Client: A glutamate on one of the target's helices lies against two loops of my nanobody. The target is a PadR N-terminal domain-containing transcription regulator from Streptosporangiales.

Target sequence: MAPIRMTTSTIKVLEVLMDADSGDDMSVYGLDVVRKSSLGTGTVYPILSRLERIGWIRSHWDDSDTPGARRKFYALTGEGRAGIKEAFAARPGLVARRFAT

Starting nanobody: QVQLQESGGGLVQAGGSLRLSCTTSGFLDDFFYLSWFRQAPGEEREFVGRIGVLAGYTRYADSVKGRFTISRDNAKNTFYLQMNSLKTEDTAVYYCAALLMANLKYYWGQGTQVTVSS

Here is the predicted structure of the unmutated complex.
Amino acid sequence: MAPIRMTTSTIKVLEVLMDADSGDDMSVYGLDVVRKSSLGTGTVYPILSRLERIGWIRSHWDDSDTPGARRKFYALTGEGRAGIKEAFAARPGLVARRFAT
Amino acid sequence: QVQLQESGGGLVQAGGSLRLSCTTSGFLDDFFYLSWFRQAPGEEREFVGRIGVLAGYTRYADSVKGRFTISRDNAKNTFYLQMNSLKTEDTAVYYCAALLMANLKYYWGQGTQVTVSS
């Protein structure tokens, strides 16, 4: 399966998702991803959509039956953790670019 | 291969400040997270704080929020834990840890003792 492009914005989103995954926080709301990544909603939500489409994250609506509840939370899947590891292993040049200065 | 080394531990009076350093054998931007943990005698190792290298988001344990701050100096391949308003319960061995992007494995320092006396 072709990996998602590991752009700087995608890596920032993954950083926030992995931070949530690493503690008792198993999931994170989309607006919190926006805030914690320091990206805009127009950048974050398309990335979250792509990650969900490839199976790296899953989403879940808040369990409240309240109409108008628009809070979706996201969590990494096992496929996502494996895919992240594989994608970073395939991008050795990401690190070496700092040496140019 | 990847090596982390803490320094700056020691004895300090309650209310005092101390800065710990963690020097890495690699570049800081090679890591996904730069983290600090601690372990008091007879206790489980506990999370103190971490910074995400690219997004810059910091997370701290509730017990240290507002008192401890993580910072970094890329030129020295070193990151820091600034500890202010120290309490006797902050007495522990402090470990730095970093998550390497290339394999998603955590690498750990050997620990440095911090003792806070009243």

Consultant: That is target Glu15, numbering each chain sequentially rather than by an antibody scheme. The structures, and every verdict on whether binding rises, falls or holds, are computed rather than measured. Each variant changes the nanobody and is compared with the baseline, the best design so far.

Client: What about alanine in place of Gly52 in CDR2, with leucine in place of Ala102 in CDR3?

Consultant: Gly52 only grazes target Glu15, and Ala102 grazes target Phe88 and Ala89. The pair is predicted to strengthen binding and becomes the baseline. Ala52 rests against Glu15, and Leu102 reaches target Pro92. Added nonpolar bulk probably fills gaps, though neither change can be credited alone.

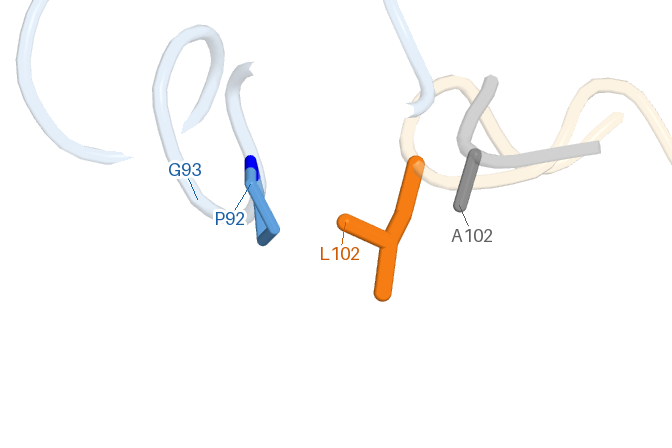
Leucine in place of Ala102 near target Pro92 and Gly93, with the old side chain gray, the new one orange and target residues blue. Here and below, any dashes link polar atoms that lie close in one sampled model; the text follows the consensus of the predictions, so the two can differ.

Client: And arginine in place of Tyr33 in CDR1, glycine in place of Ala52 and isoleucine in place of Leu102?

Consultant: Tyr33 hydrogen-bonds to the target backbone at Glu15 and Asp19, while the others touch target Glu15 and Pro92. This variant is expected to reduce affinity sharply, and no reliable bound arrangement emerges. Losing the tyrosine's bonds may contribute.

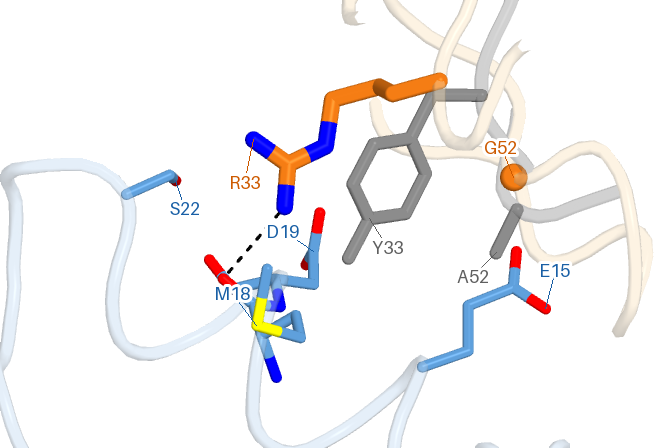
Arginine in place of Tyr33 and glycine in place of Ala52, with target Glu15, Met18, Asp19 and Ser22.

Client: What does lysine in place of Leu102 do?

Consultant: Leu102 lies against target Pro92, and the change is predicted to be harmful. Lysine merely brushes target Phe88 and Ala89, its charged tip presumably a poor partner for proline's nonpolar ring.

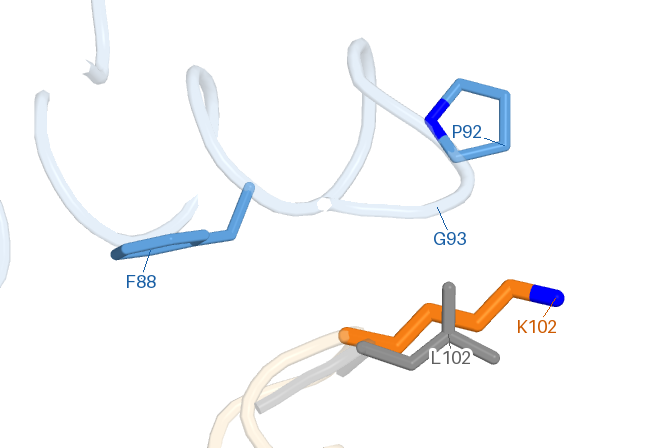
Lysine in place of Leu102, with target Phe88, Pro92 and Gly93.

Client: Suppose we put phenylalanine in place of Asp29, leucine in place of Phe32 and glutamate in place of Leu54.

Consultant: In CDR1, Asp29 has no lasting contact, while Phe32 touches target Ile11, Glu15, Met18 and Phe88. Leu54 in CDR2 covers target Thr8, Ile11 and Lys12. Together the changes are predicted to weaken binding. The nanobody shifts, Leu32 loses Ile11, and Glu54 gives up Thr8 and Lys12 and lies against Glu15, where like charges may repel.

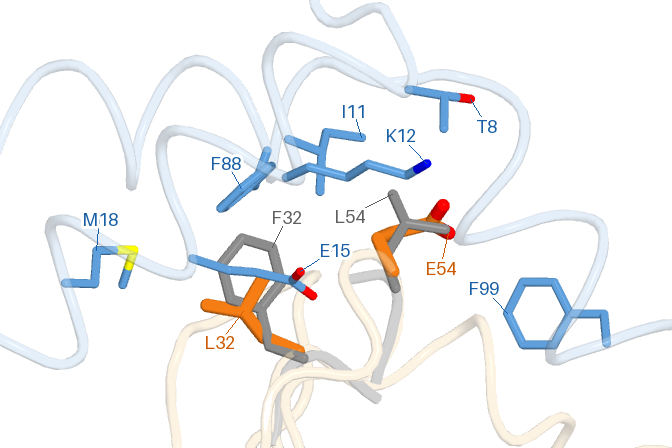
Leucine in place of Phe32 and glutamate in place of Leu54, with target Thr8, Ile11, Lys12, Glu15, Met18 and Phe88.

Client: How about lysine in place of Met101?

Consultant: This CDR3 methionine leans on target Phe88. The change is expected to reduce affinity. Lysine still reaches the ring, so it may mimic methionine's shape while bringing an unwelcome charge.

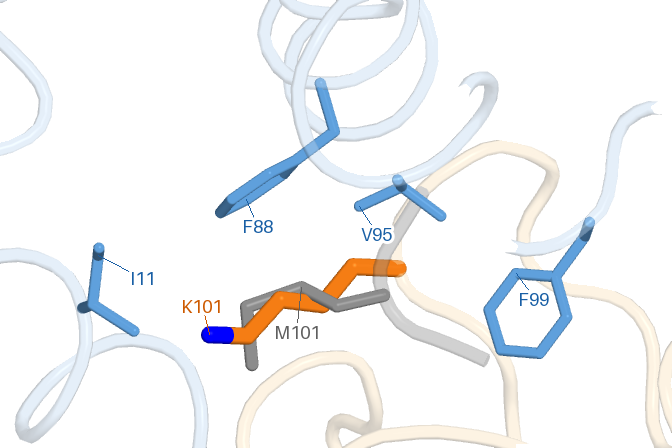
Lysine in place of Met101, with target Ile11, Phe88, Val95 and Phe99.

Client: And asparagine in place of Met101?

Consultant: The same contact with target Phe88 is at stake, and binding is predicted to weaken greatly. Asparagine keeps it, but binder Tyr57 loses target Val16 and binder Leu102 loses target Pro92. A short polar group probably fits this oily patch badly.

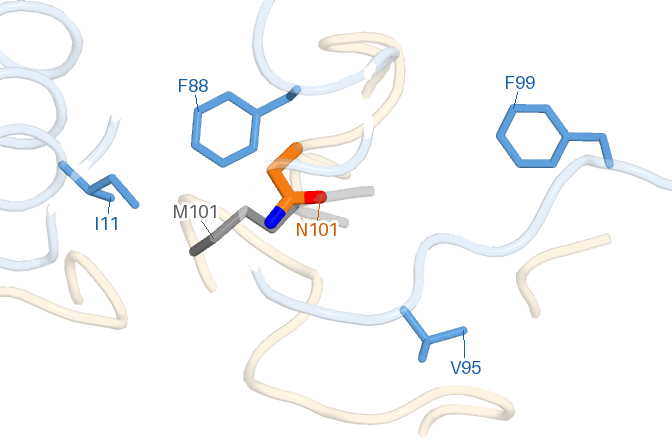
Asparagine in place of Met101, with target Ile11, Phe88, Val95 and Phe99.

Client: What about valine in place of Met101, against that same target Phe88?

Consultant: It is predicted to be very harmful. Valine touches target Phe88 and Val95, so the contacts don't explain the loss. I infer that methionine's long, unbranched shape matters as well as its nonpolar character.

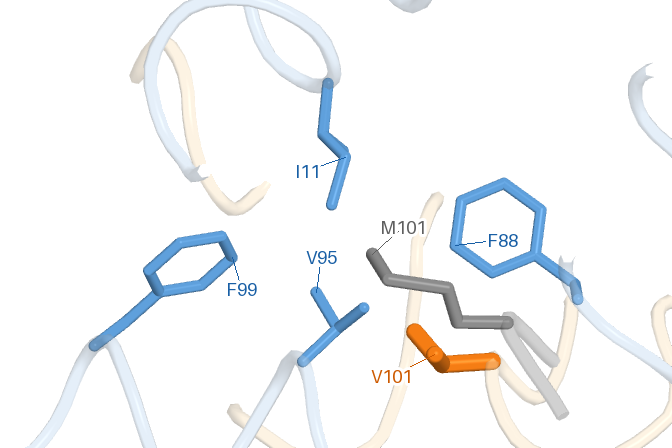
Valine in place of Met101, with target Ile11, Phe88, Val95 and Phe99.

Client: Consider valine in place of both Phe32 and Arg50, with leucine in place of Met101.

Consultant: Phe32 and Met101 share target Phe88, while Arg50 in CDR2 forms a salt bridge with target Asp19 and a hydrogen bond with target Ser22. The combination is expected to reduce affinity severely. The complex is too uncertain to read contacts from, and blame can't be divided.

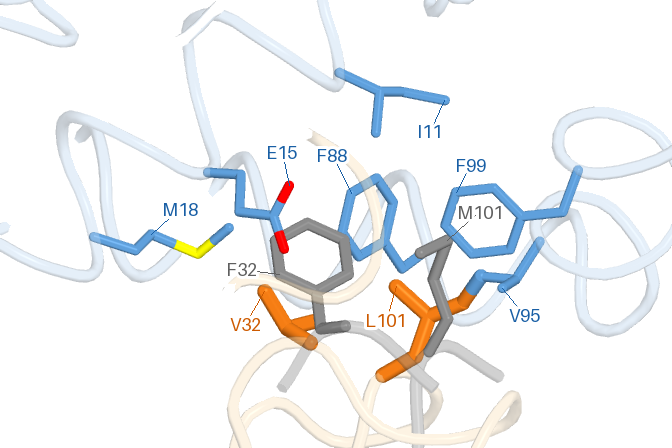
Valine in place of Phe32 and leucine in place of Met101, with target Ile11, Glu15, Met18 and Phe88.

Client: And glutamate in place of Arg50 alone?

Consultant: That replaces the partner of target Asp19 and Ser22, and is predicted to weaken binding greatly. No dependable placement results, plausibly because an attraction to Asp19 becomes a repulsion.

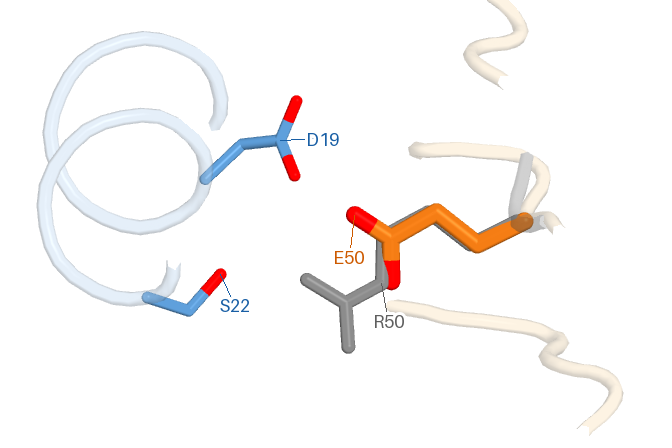
Glutamate in place of Arg50, laid onto the baseline's pose, with target Asp19 and Ser22.

Client: What about leucine in place of Phe32 by itself?

Consultant: The ring touches target Ile11, Glu15, Met18 and Phe88. This change is predicted to be helpful and joins the baseline. Leucine keeps only Glu15 and Met18, so contacts don't account for the gain; perhaps the smaller side chain fits with less strain. Its earlier appearance alongside Phe29 and Glu54 shows how a group can hide a useful change.

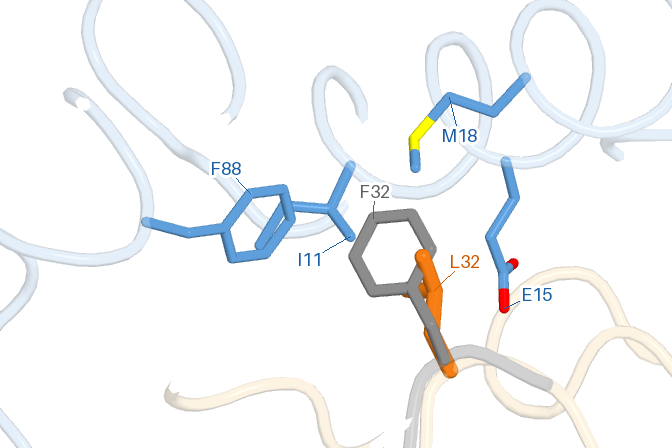
Leucine in place of Phe32, with target Ile11, Glu15, Met18 and Phe88.

Client: How about tyrosine in place of Phe27, proline in place of Phe31 and phenylalanine in place of Leu104?

Consultant: In CDR1, Phe27 touches target Arg98 and Phe31 has no regular partner. Leu104 in CDR3 nestles among target Met18, Ile84, Lys85 and Phe88. Binding is predicted to weaken. The nanobody moves, Tyr27 loses Arg98 and Phe104 loses Ile84. Either the bulkier ring at 104 or proline's constraint on the backbone could contribute.

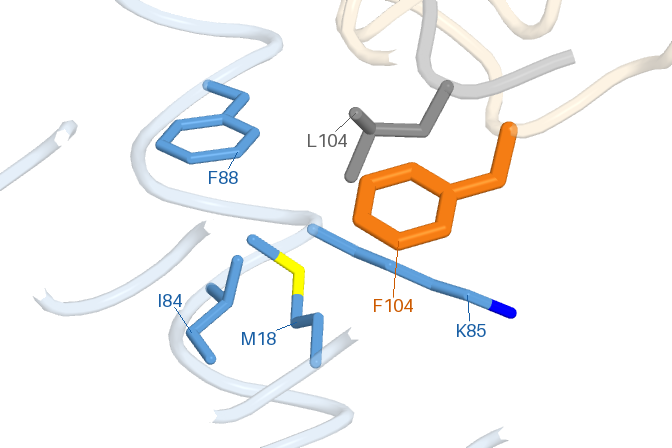
Phenylalanine in place of Leu104, with target Met18, Ile84, Lys85 and Phe88.

Client: What happens with lysine in place of Ala55?

Consultant: This CDR2 alanine sits against target Ser37, and its backbone hydrogen-bonds to target Glu15. Lysine is expected to reduce affinity drastically, leaving no trustworthy model of the complex. There is probably too little room for a long side chain.

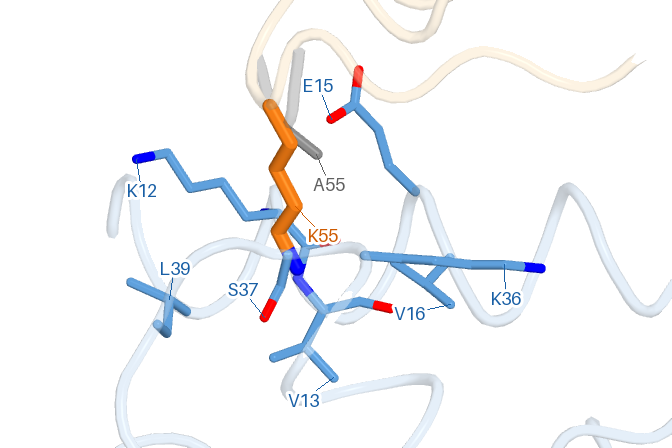
Lysine in place of Ala55, laid onto the baseline's pose, with target Lys12, Glu15, Val16, Lys36 and Ser37.

Client: And tyrosine in place of Asp30?

Consultant: Asp30 in CDR1 skims target Val95, Arg98 and Phe99. The change is predicted to be harmless but no real help, so the baseline stays. Tyrosine settles on target Ala96, suggesting a tolerant edge of the interface.

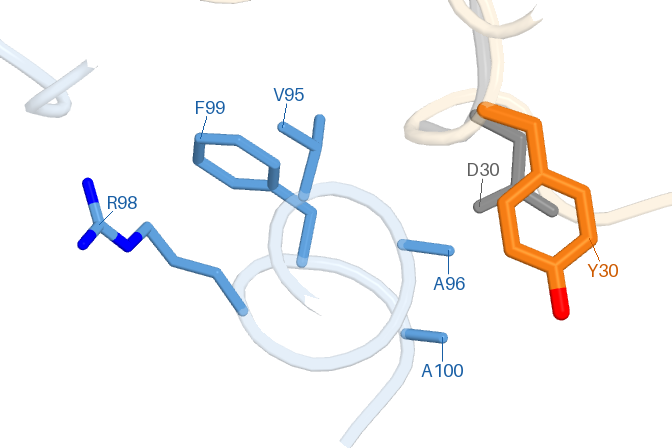
Tyrosine in place of Asp30, with target Val95, Ala96, Arg98 and Phe99.

Client: Take leucine in place of Ala52, glycine in place of Arg59 and tryptophan in place of Leu104.

Consultant: Ala52 touches target Glu15, Arg59 in CDR2 forms a salt bridge with target Asp19, and Leu104 occupies the patch around target Ile84. The set is predicted to be harmful. Trp104 keeps that patch and Leu52 adds target Val16 and Asp19, but the bridge disappears and binder Tyr57 loses those same two residues. Crowding or the missing charge could be responsible.

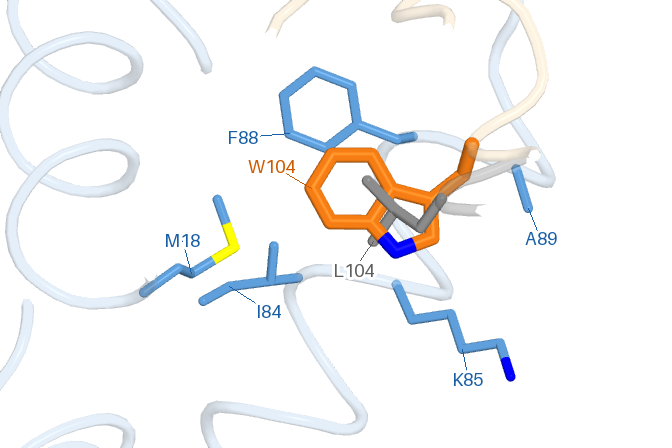
Tryptophan in place of Leu104, with target Met18, Ile84, Lys85 and Phe88.

Client: What of glutamine in place of Tyr57?

Consultant: This CDR2 tyrosine lies across target Val16, Asp19 and Lys36, and hydrogen-bonds to Asp19. Glutamine is predicted to weaken binding greatly, with no convincing bound position. It can form hydrogen bonds too, so the missing ring is the likelier cause.

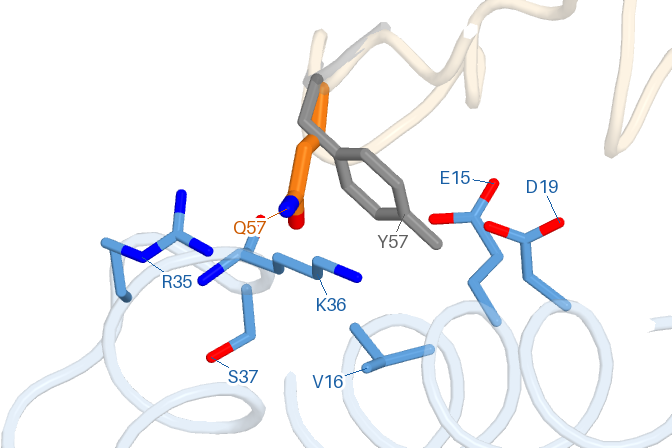
Glutamine in place of Tyr57, laid onto the baseline's pose, with target Glu15, Val16, Asp19 and Lys36.

Client: And tyrosine in place of Phe27, glutamate in place of Asp29 and phenylalanine in place of Tyr57?

Consultant: Phe27 touches target Arg98, Asp29 grazes target Val95, and Tyr57 has the contacts just described. This variant is expected to enhance affinity and becomes the baseline. Phe57 loses the hydrogen bond but keeps its neighbors and adds target Glu15, while Tyr27 and Glu29 only brush target Arg97. The hydroxyl at 57 seems dispensable, though the gain belongs to the set.

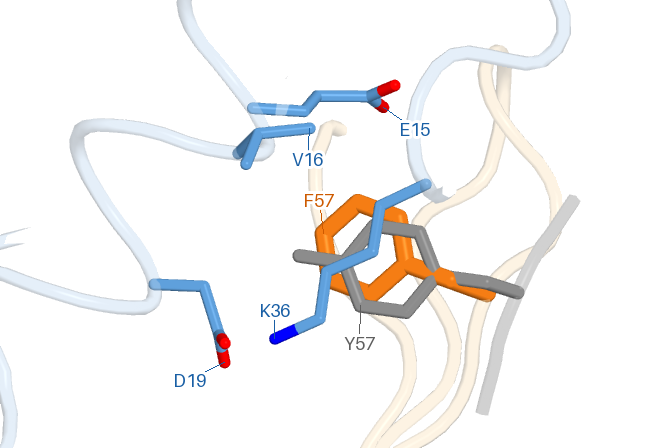
Phenylalanine in place of Tyr57, with target Glu15, Val16, Asp19 and Lys36.

Client: What about serine in place of Tyr33?

Consultant: Tyr33 rests on target Glu15 and Asp19 and hydrogen-bonds to their backbone. Serine is predicted to be very harmful. It makes no lasting contact, and binder Arg50 loses its bond to target Ser22. Serine's hydroxyl presumably cannot reach far enough.

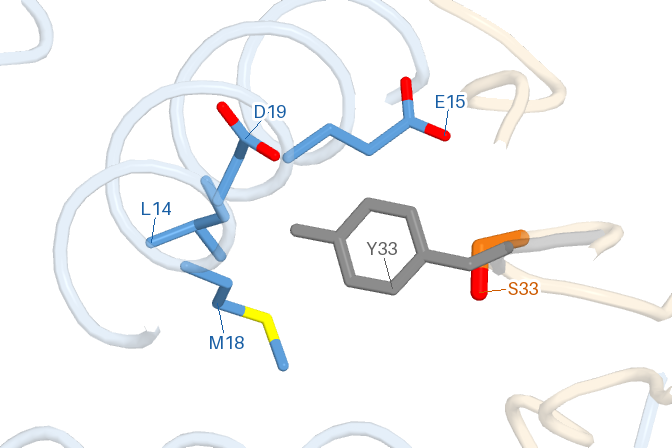
Serine in place of Tyr33, with target Leu14, Glu15, Met18 and Asp19.

Client: Which design comes out best overall?

Consultant: The one carrying Tyr27, Glu29, Leu32, Ala52, Phe57 and Leu102. It is predicted to bind far better than the start, with a confidently modelled interface.

Its sequence: QVQLQESGGGLVQAGGSLRLSCTTSGYLEDFLYLSWFRQAPGEEREFVGRIAVLAGFTRYADSVKGRFTISRDNAKNTFYLQMNSLKTEDTAVYYCAALLMLNLKYYWGQGTQVTVSS

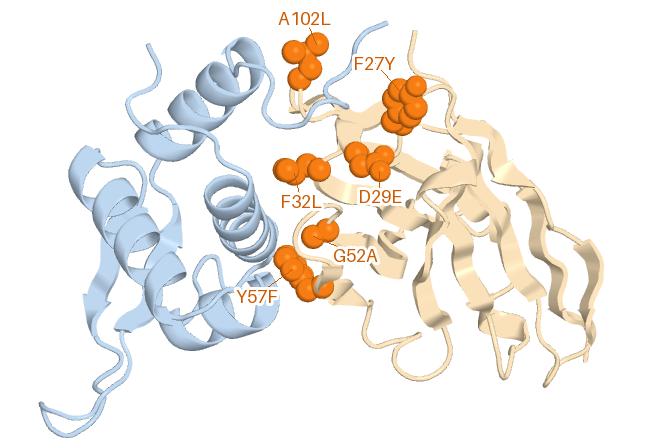
The whole final complex, with the target pale blue, the nanobody pale orange and side chains that differ from the start as orange spheres.

Client: So what does this target want from a binder?

Consultant: The predictions favor a close fit around target Glu15 and Asp19. On the binder, that means Tyr33 reaching their backbone, the backbone of residues 53 to 55 bonding to Glu15, and Arg50 and Arg59 pairing with Asp19. They also favor an aromatic ring at 57, a small residue at 55, leucine at 32 and 102, and methionine at 101 against target Phe88. Binder Ala52, Leu54 and Leu104 complete the packing, though they vary only in groups. They argue against an acid at 50, a short side chain at 33, a short or branched one at 101, losing the ring at 57, and lysine at 55, 101 or 102.